Interviewer: The target is the PduH protein from Rubrobacteraceae, possibly just one domain of it, and the binder is an 84-residue minibinder.

Target sequence: MPAAGRRNVTPDEPERPAIHVALGNEADERLYGRVAVGAEEEGIPCRLVPEEGSDAVALAFSAAGSSRLGVGVGVASGRVAVHERHMPAGRPVVATEAGDRAEDACRQAGSNAARLVIGVPLWLLQER

Starting binder: MKYKALVSPPKKDEDTDTPYFIVLLFEVTPETLTLIERMRVYANTFEELKAEIQEAVKNYDPFALDDDLEIDMDPPYDPDDFNV

The predicted pose of the binder on its target:
């Protein structure tokens, strides 16, 4: 496609609504990729937003606040959280202590974030 | 527990200066969390807020018991705190 997506490059107006993902301590673009895969499998785009910190819940809250879809994912210090912008900062929709299973937890969080946008059931448990 | 309500901090209606809450009402199973309603609830006391959420649950599941519902808000409010 020659049309380069026809997207705003300004930070104030995202080109299209997306789930926002924030990465903090011990999280990198590989884990962002896992979140994005989970969300894409449900049909909802993700965008990585610049944030810092060690608290996945706080990161998810901030990400949700900047998302036009009102849903954010935060990843830090072995934890992954999905948040909704209206909820209290400390009360995410779901949160998982992933430890060494961070990739699977991130994919599930992406899927759950997208499912929250769509309105279909979220997973409470990671696959065993 | 079969139902869980996530409740926002109190908000003020700009037109009426009355408190309201955004509530995400979920049906909970061991494996899933299903959003069944996203609602704006006007209430001046916690008892009023709880009653409105319980009614929403009963509309969805007429056999629901009061103990089937968990209301998750932060922090738990003294009922009088809504009247500011």
């Amino acid at each position: 496609m020659p049309a380069a997506g026809r997207r705003n490059v300004t930070p104030d107006e995202p080109e299209r609504p997306a789930i926002h993902v924030a990465l903090g301590n011990e999280a990198d673009e590989r884990l962002y990729g896992r979140v994005a895969v989970g969300a894409e499998e449900e049909g909802i785009p993700c965008r990585l937003v610049p944030e810092e910190g060690s608290d996945a819940v706080a990161l998810a809250f901030s990400a949700a606040g900047s998302s036009r879809l009102g849903v954010g994912v935060g990843v830090a210090s072995g934890r992954v959280a999905v948040h909704e912008r209206h909820m209290p900062a400390g009360r995410p929709v779901v949160a998982t202590e992933a430890g060494d299973r961070a990739e699977d937890a991130c994919r599930q969080a992406g899927s759950n974030a997208a499912r929250l946008v769509i309105g279909v059931p979220l997973w409470l448990l990671q696959e065993r | 527990m079969k139902y869980k309500a996530l409740v926002s901090p109190p908000k003020k209606d700009e037109d009426t200066d009355t408190p309201y809450f955004i509530v995400l009402l979920f049906e909970v199973t061991p494996e899933t969390l299903t959003l069944i309603e996203r609602m704006r609830v006007y209430a001046n006391t916690f008892e009023e807020l709880k009653a409105e959420i319980q009614e929403a649950v009963k509309n969805y599941d007429p056999f629901a018991l009061d103990d089937d519902l968990e209301i998750d808000m932060d922090p738990p409010y003294d009922p009088d705190d809504f009247n500011v």

Where is the site?

Designer: It covers target strand residues E84, V93 and V94, helix residue L116, and loops including H86, M87, P88, R91 and P121 through L124. All lower-numbered residues we discuss are the binder's. The structures and binding effects are model predictions, not experimental findings.

Interviewer: Take L6D+R38Y. Binder L6 rests against target M87 and V93, while R38 forms a salt bridge with E84.

Designer: The variant ranks lower, with no reliable placement on the target. Putting a charge against hydrophobic residues could be costly, as could losing the salt bridge.

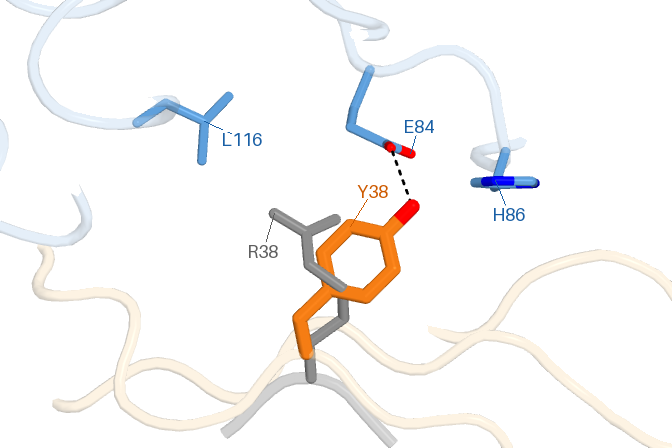
R38Y near target E84, H86 and L116, with the old side chain gray, the new one orange and target residues blue. These views use one predicted model apiece and draw its polar contacts as dashes; the description keeps to bonds found in a majority of the models.

Interviewer: What about L6N+K11M+E27R+Q54R? Besides L6's packing, K11 grazes target H86; the other two have no stable contacts.

Designer: Predicted affinity decreases, and the binding pose is uncertain. Asparagine is neutral but still polar, so it may suit M87 and V93 poorly, though the other mutations could contribute.

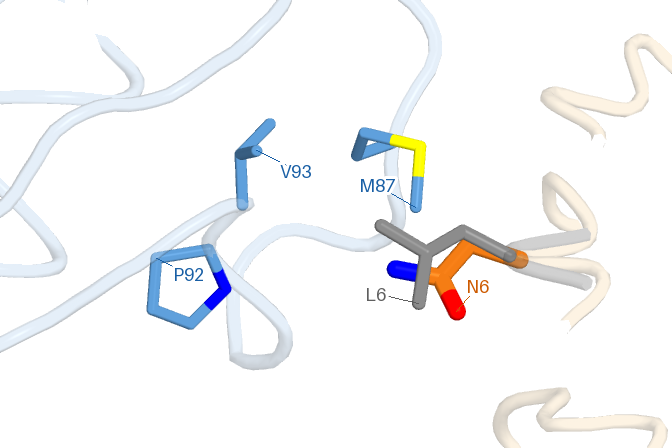
L6N beside target M87, P92 and V93.

Interviewer: And K11N+L33Y? Binder L33 makes a backbone hydrogen bond to target L122 and nestles against L122 and L124.

Designer: It underperforms in silico and has no dependable pose. Tyrosine may be too bulky between those leucines, but K11's light touch on H86 is also in play.

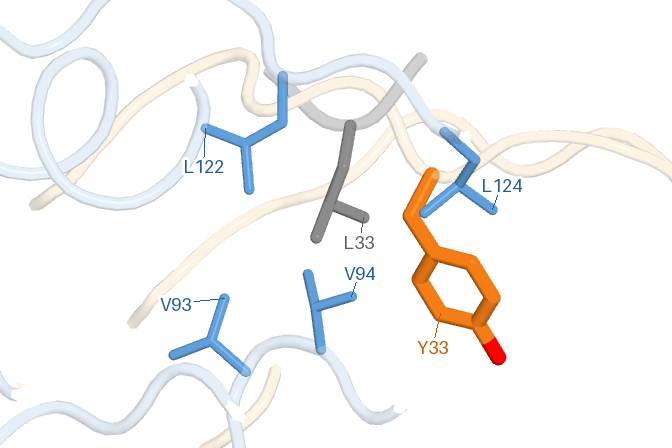
L33Y among target V93, V94, L122 and L124.

Interviewer: L33I+M73L changes that leucine too, along with M73, whose backbone hydrogen-bonds to target R91.

Designer: The modelled interaction gets weaker, leaving the geometry unresolved. Both replacements are hydrophobic, so shape may matter: isoleucine branches closer to the backbone than leucine. M73L could equally be responsible.

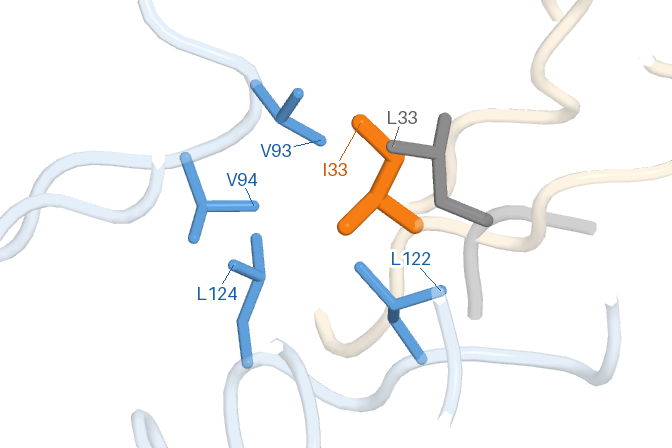
L33I with target V93, V94, L122 and L124.

Interviewer: How about F26W+D72Y? F26 lies against target V93 and L116, and D72 both packs and forms a salt bridge with R91.

Designer: Predicted affinity decreases sharply, and no convincing pose emerges. Tryptophan may crowd the hydrophobic patch, while tyrosine cannot pair with arginine's charge.

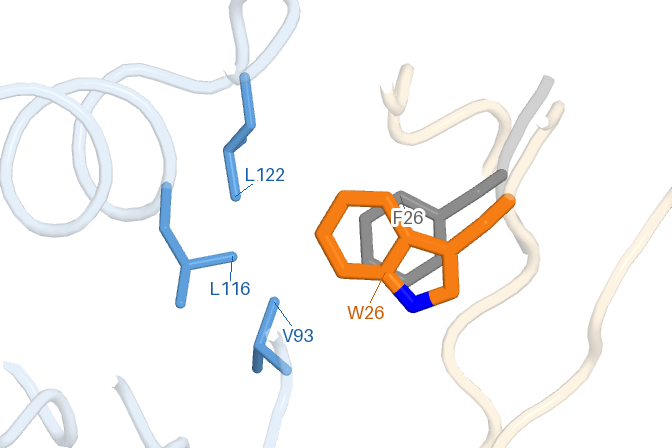
F26W near target V93, L116 and L122.

Interviewer: Consider L24A+V28N+E31K+L33A. L24 contacts target E84 and M87, V28 has no regular partner, E31 bonds backbone to backbone with L124, and L33 sits on the leucine pair.

Designer: This ranks far lower, with its placement in doubt. The alanines plausibly remove too much hydrophobic surface from separate parts of the interface.

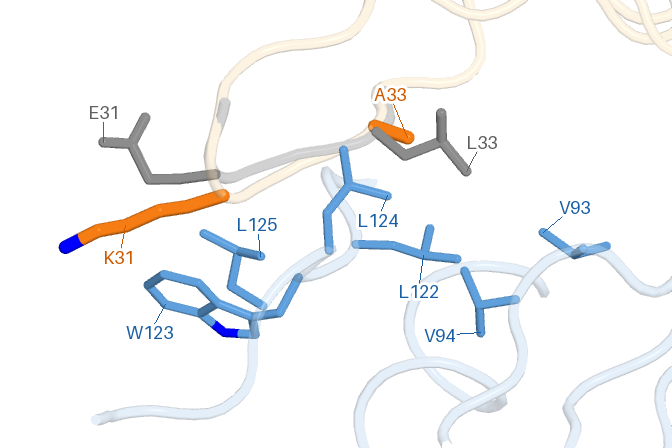
L33A and E31K with target V93, V94 and L122 through L125.

Interviewer: P9E+I22K+E31S+L33H alters 31 and 33 again, plus P9, which leans on target P88, and I22, which leans on H86.

Designer: It is predicted to diminish binding greatly, and the pose is unreliable. Charged or polar groups replace nonpolar ones at 9, 22 and 33, which probably undermines the packing.

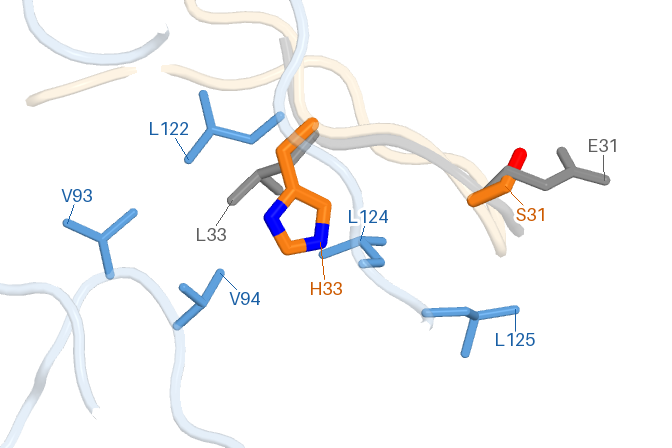
L33H and E31S beside target V93, V94, L122 and L124.

Interviewer: What of E31T+Y77K? E31 has that backbone bond to target L124, and Y77 has no lasting contact.

Designer: Predicted affinity increases substantially, and this replaces the start as the working design. T31 keeps the bond, and K77 makes no persistent contact, so the contacts don't explain the gain. The binder is acidic, and becoming less negative might help, but neither mutation is isolated.

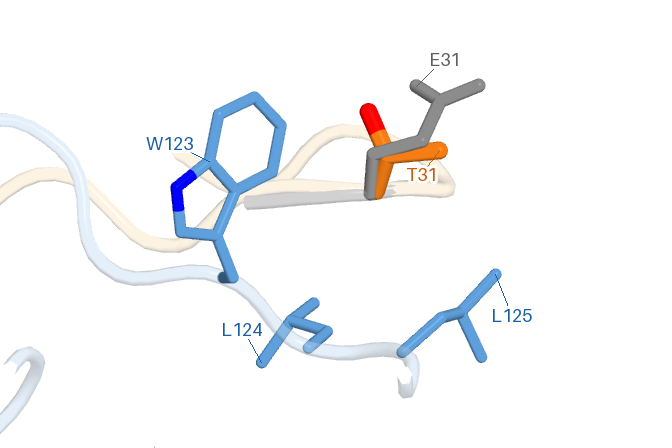
E31T alongside target W123, L124 and L125.

Interviewer: On that background, M39Q+D74R? M39 has no stable target partner, while D74 touches P88 and forms a salt bridge with R91.

Designer: The modelled interaction gets much weaker, without a trustworthy pose. Reversing the charge facing R91 likely turns attraction into repulsion, although M39Q may contribute.

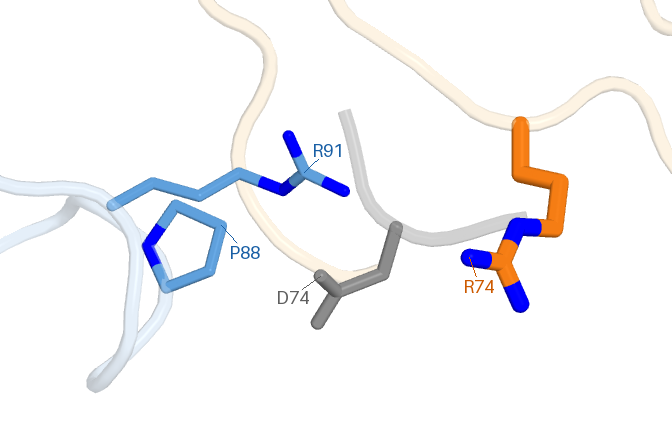
D74R near target P88 and R91.

Interviewer: And S8P+Y42F+A43L+N59D? Only S8 consistently meets the target, at H86.

Designer: It underperforms badly in silico, and its placement is unclear. Proline could distort the binder loop facing H86, or the other mutations could disturb the fold.

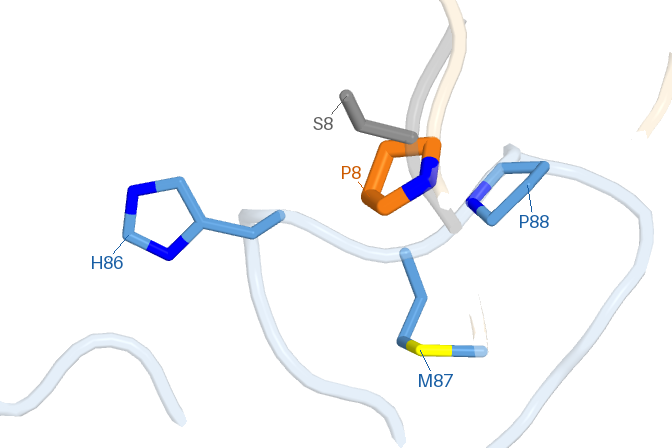
S8P beside target H86, M87 and P88.

Interviewer: In T29G+T34S, T29 brushes target L124 and T34 rests on P121.

Designer: This ranks higher and becomes the working design. G29 and S34 keep those contacts. Binder I22 gains packing with target M87, while L33 loses its packing with L122. Smaller residues may let the binder settle differently, though the cause is uncertain.

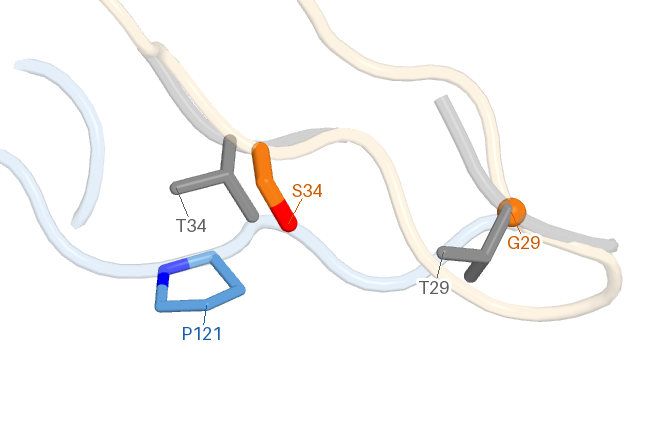
T34S and T29G, with target P121.

Interviewer: What happens with K11L+N83Y? K11 skims target H86, and binder N83 has no steady contact.

Designer: Predicted affinity decreases steeply. Neither new residue engages the target consistently. Losing so light a touch hardly explains a drop this large.

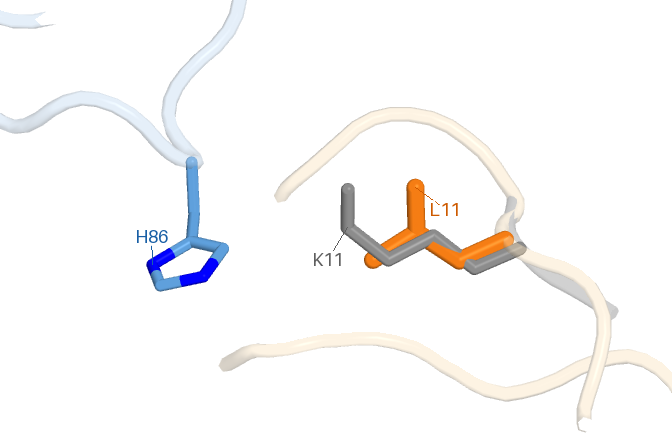
K11L near target H86.

Interviewer: P9Y+D74N changes two residues that lie against target P88, with D74 also pairing with R91.

Designer: It ranks much lower. Both still touch P88, Y9 hydrogen-bonds to the target's A89 backbone, and R38 regains a salt bridge with E84. But N74 offers R91 only a hydrogen bond, and I22 leaves M87. Those losses may outweigh the additions.

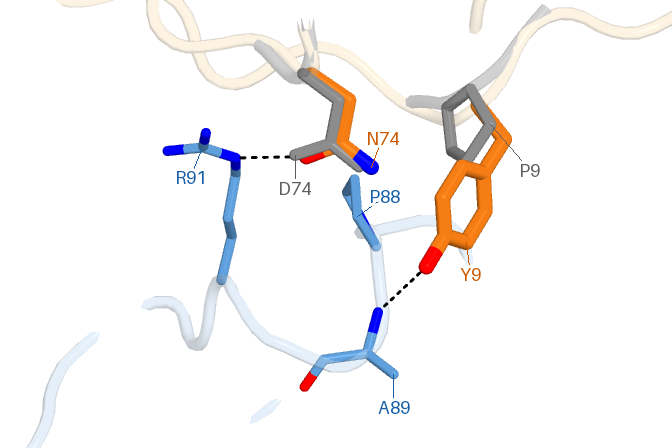
P9Y and D74N with target P88, A89 and R91.

Interviewer: How does D17P+E37D+N44R+D81E fare? None of the original residues has a sustained target contact.

Designer: It outperforms the working design in silico and takes its place. The replacements make no sustained contacts either. Proline might stiffen its loop, or reduced negative charge might help, but the interface offers no direct explanation.

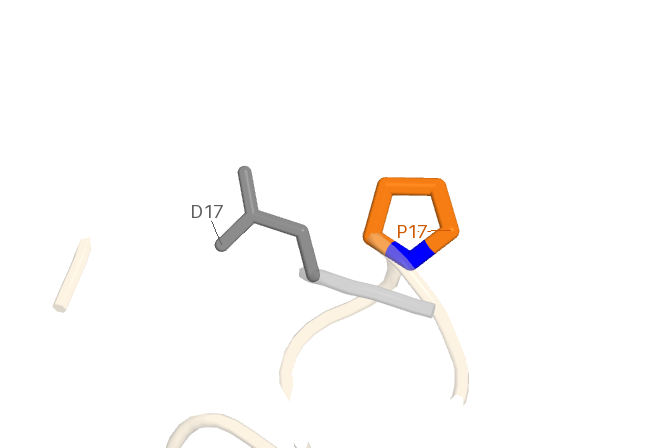
D17P, with no target residue close enough to draw.

Interviewer: Then K11R+I22D+L35A+D72P? K11 now packs against target H86, I22 against H86 and M87, L35 grazes L116 and G119, and D72 pairs with R91.

Designer: The modelled interaction gets far weaker, and no pose is well supported. Aspartate seems ill suited to I22's packing role, while proline removes a salt bridge and may disrupt the binder's strand.

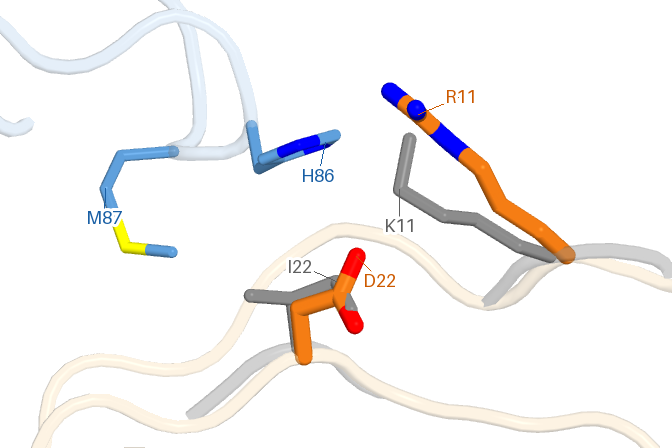
I22D and K11R beside target H86 and M87.

Interviewer: What about L6A+D72Y? L6 spans target M87 and V93, and D72 supplies its salt bridge to R91.

Designer: Predicted affinity decreases markedly. A6 reaches M87 but not V93, and Y72 merely packs against R91. F26 picks up M87, but P9 loses P88, I22 loses M87, and R38 loses a hydrogen bond to L116's backbone. Lost bulk and charge together may shift the fit.

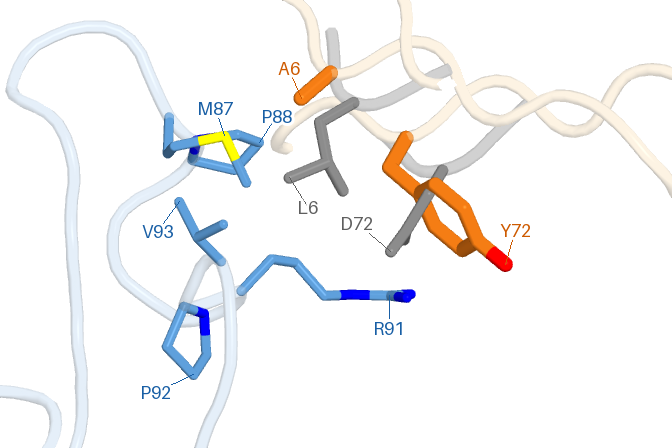
L6A and D72Y with target M87, P88, R91, P92 and V93.

Interviewer: And V7T+P9E? V7 lightly touches target M87 and P88, while P9 sits against P88.

Designer: It is predicted to diminish binding considerably. T7 keeps the light contacts, but E9 only brushes H86 and P88. I22 slips off M87, and D74 off P88. Proline's compact ring may help hold this region together, though V7T could matter too.

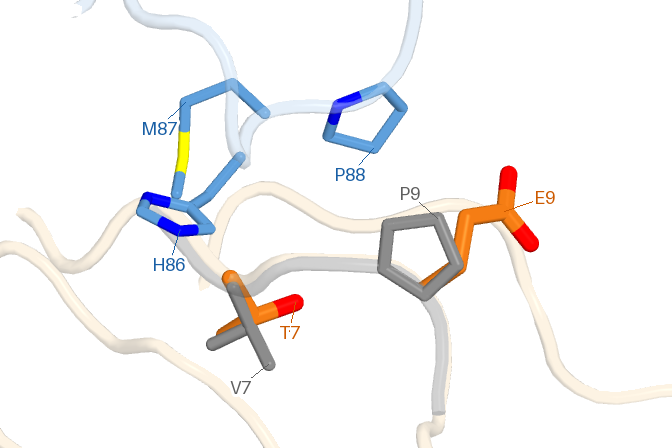
P9E and V7T near target H86, M87 and P88.

Interviewer: Take S8F+T32S+M73F+D74N. S8 meets target H86, T32 meets W123, M73's backbone bonds to R91, and D74 engages P88 and R91.

Designer: The variant ranks far lower, with no credible pose. The phenylalanines may crowd the loops, and D74N again removes a charge facing R91.

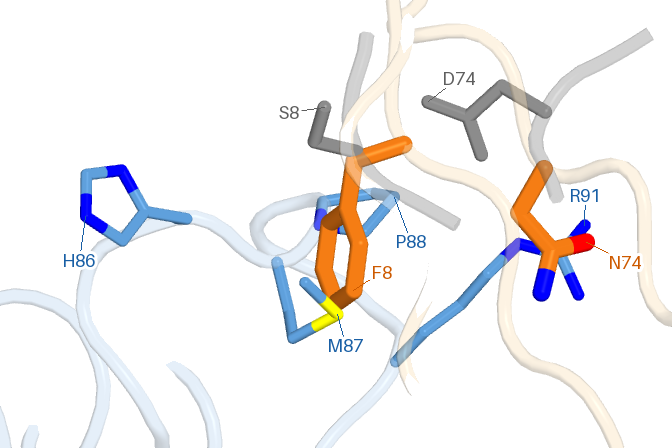
S8F and D74N with target H86, M87, P88 and R91.

Interviewer: Which design comes out best overall?

Designer: The one carrying E31T+Y77K, T29G+T34S and D17P+E37D+N44R+D81E. It ranks far higher than the start, with a confidently predicted interface.

Final binder: MKYKALVSPPKKDEDTPTPYFIVLLFEVGPTTLSLIDRMRVYARTFEELKAEIQEAVKNYDPFALDDDLEIDMDPPKDPDEFNV

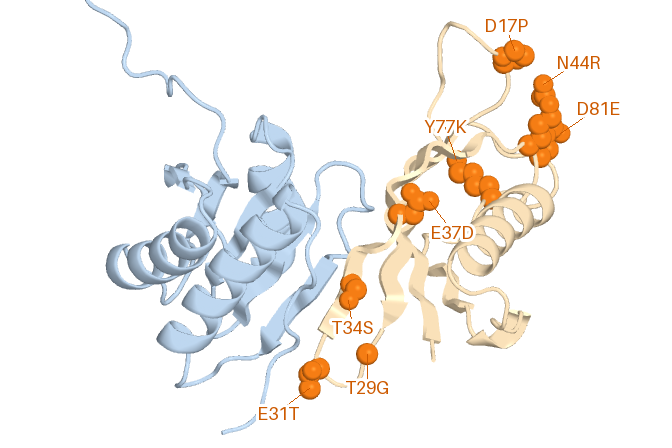
The final complex, with the target pale blue, the binder pale orange and side chains that differ from the start as orange spheres.

Interviewer: So what does this target want from a binder?

Designer: Mutations always come in groups here, so the lessons are inferences. The predictions favor hydrophobic side chains at binder L6, I22, L24 and F26, covering target H86, M87 and V93. They favor a small serine at 8 against H86 and proline at 9 against P88.

Along target P121 through L124, they favor backbone hydrogen bonds from 31 and 33, with threonine at 31 and 32, serine at 34, and leucine at 33, where it packs on both L122 and L124 in the final model. Charges should be complementary: binder D72 and D74 for target R91, and binder R38 for target E84.

They disfavor shrinking the hydrophobic contacts or making them polar, crowding the site with larger aromatics, and removing the acids facing R91. The predicted gains come from keeping those anchors while changing residues at the edge of the interface or outside it.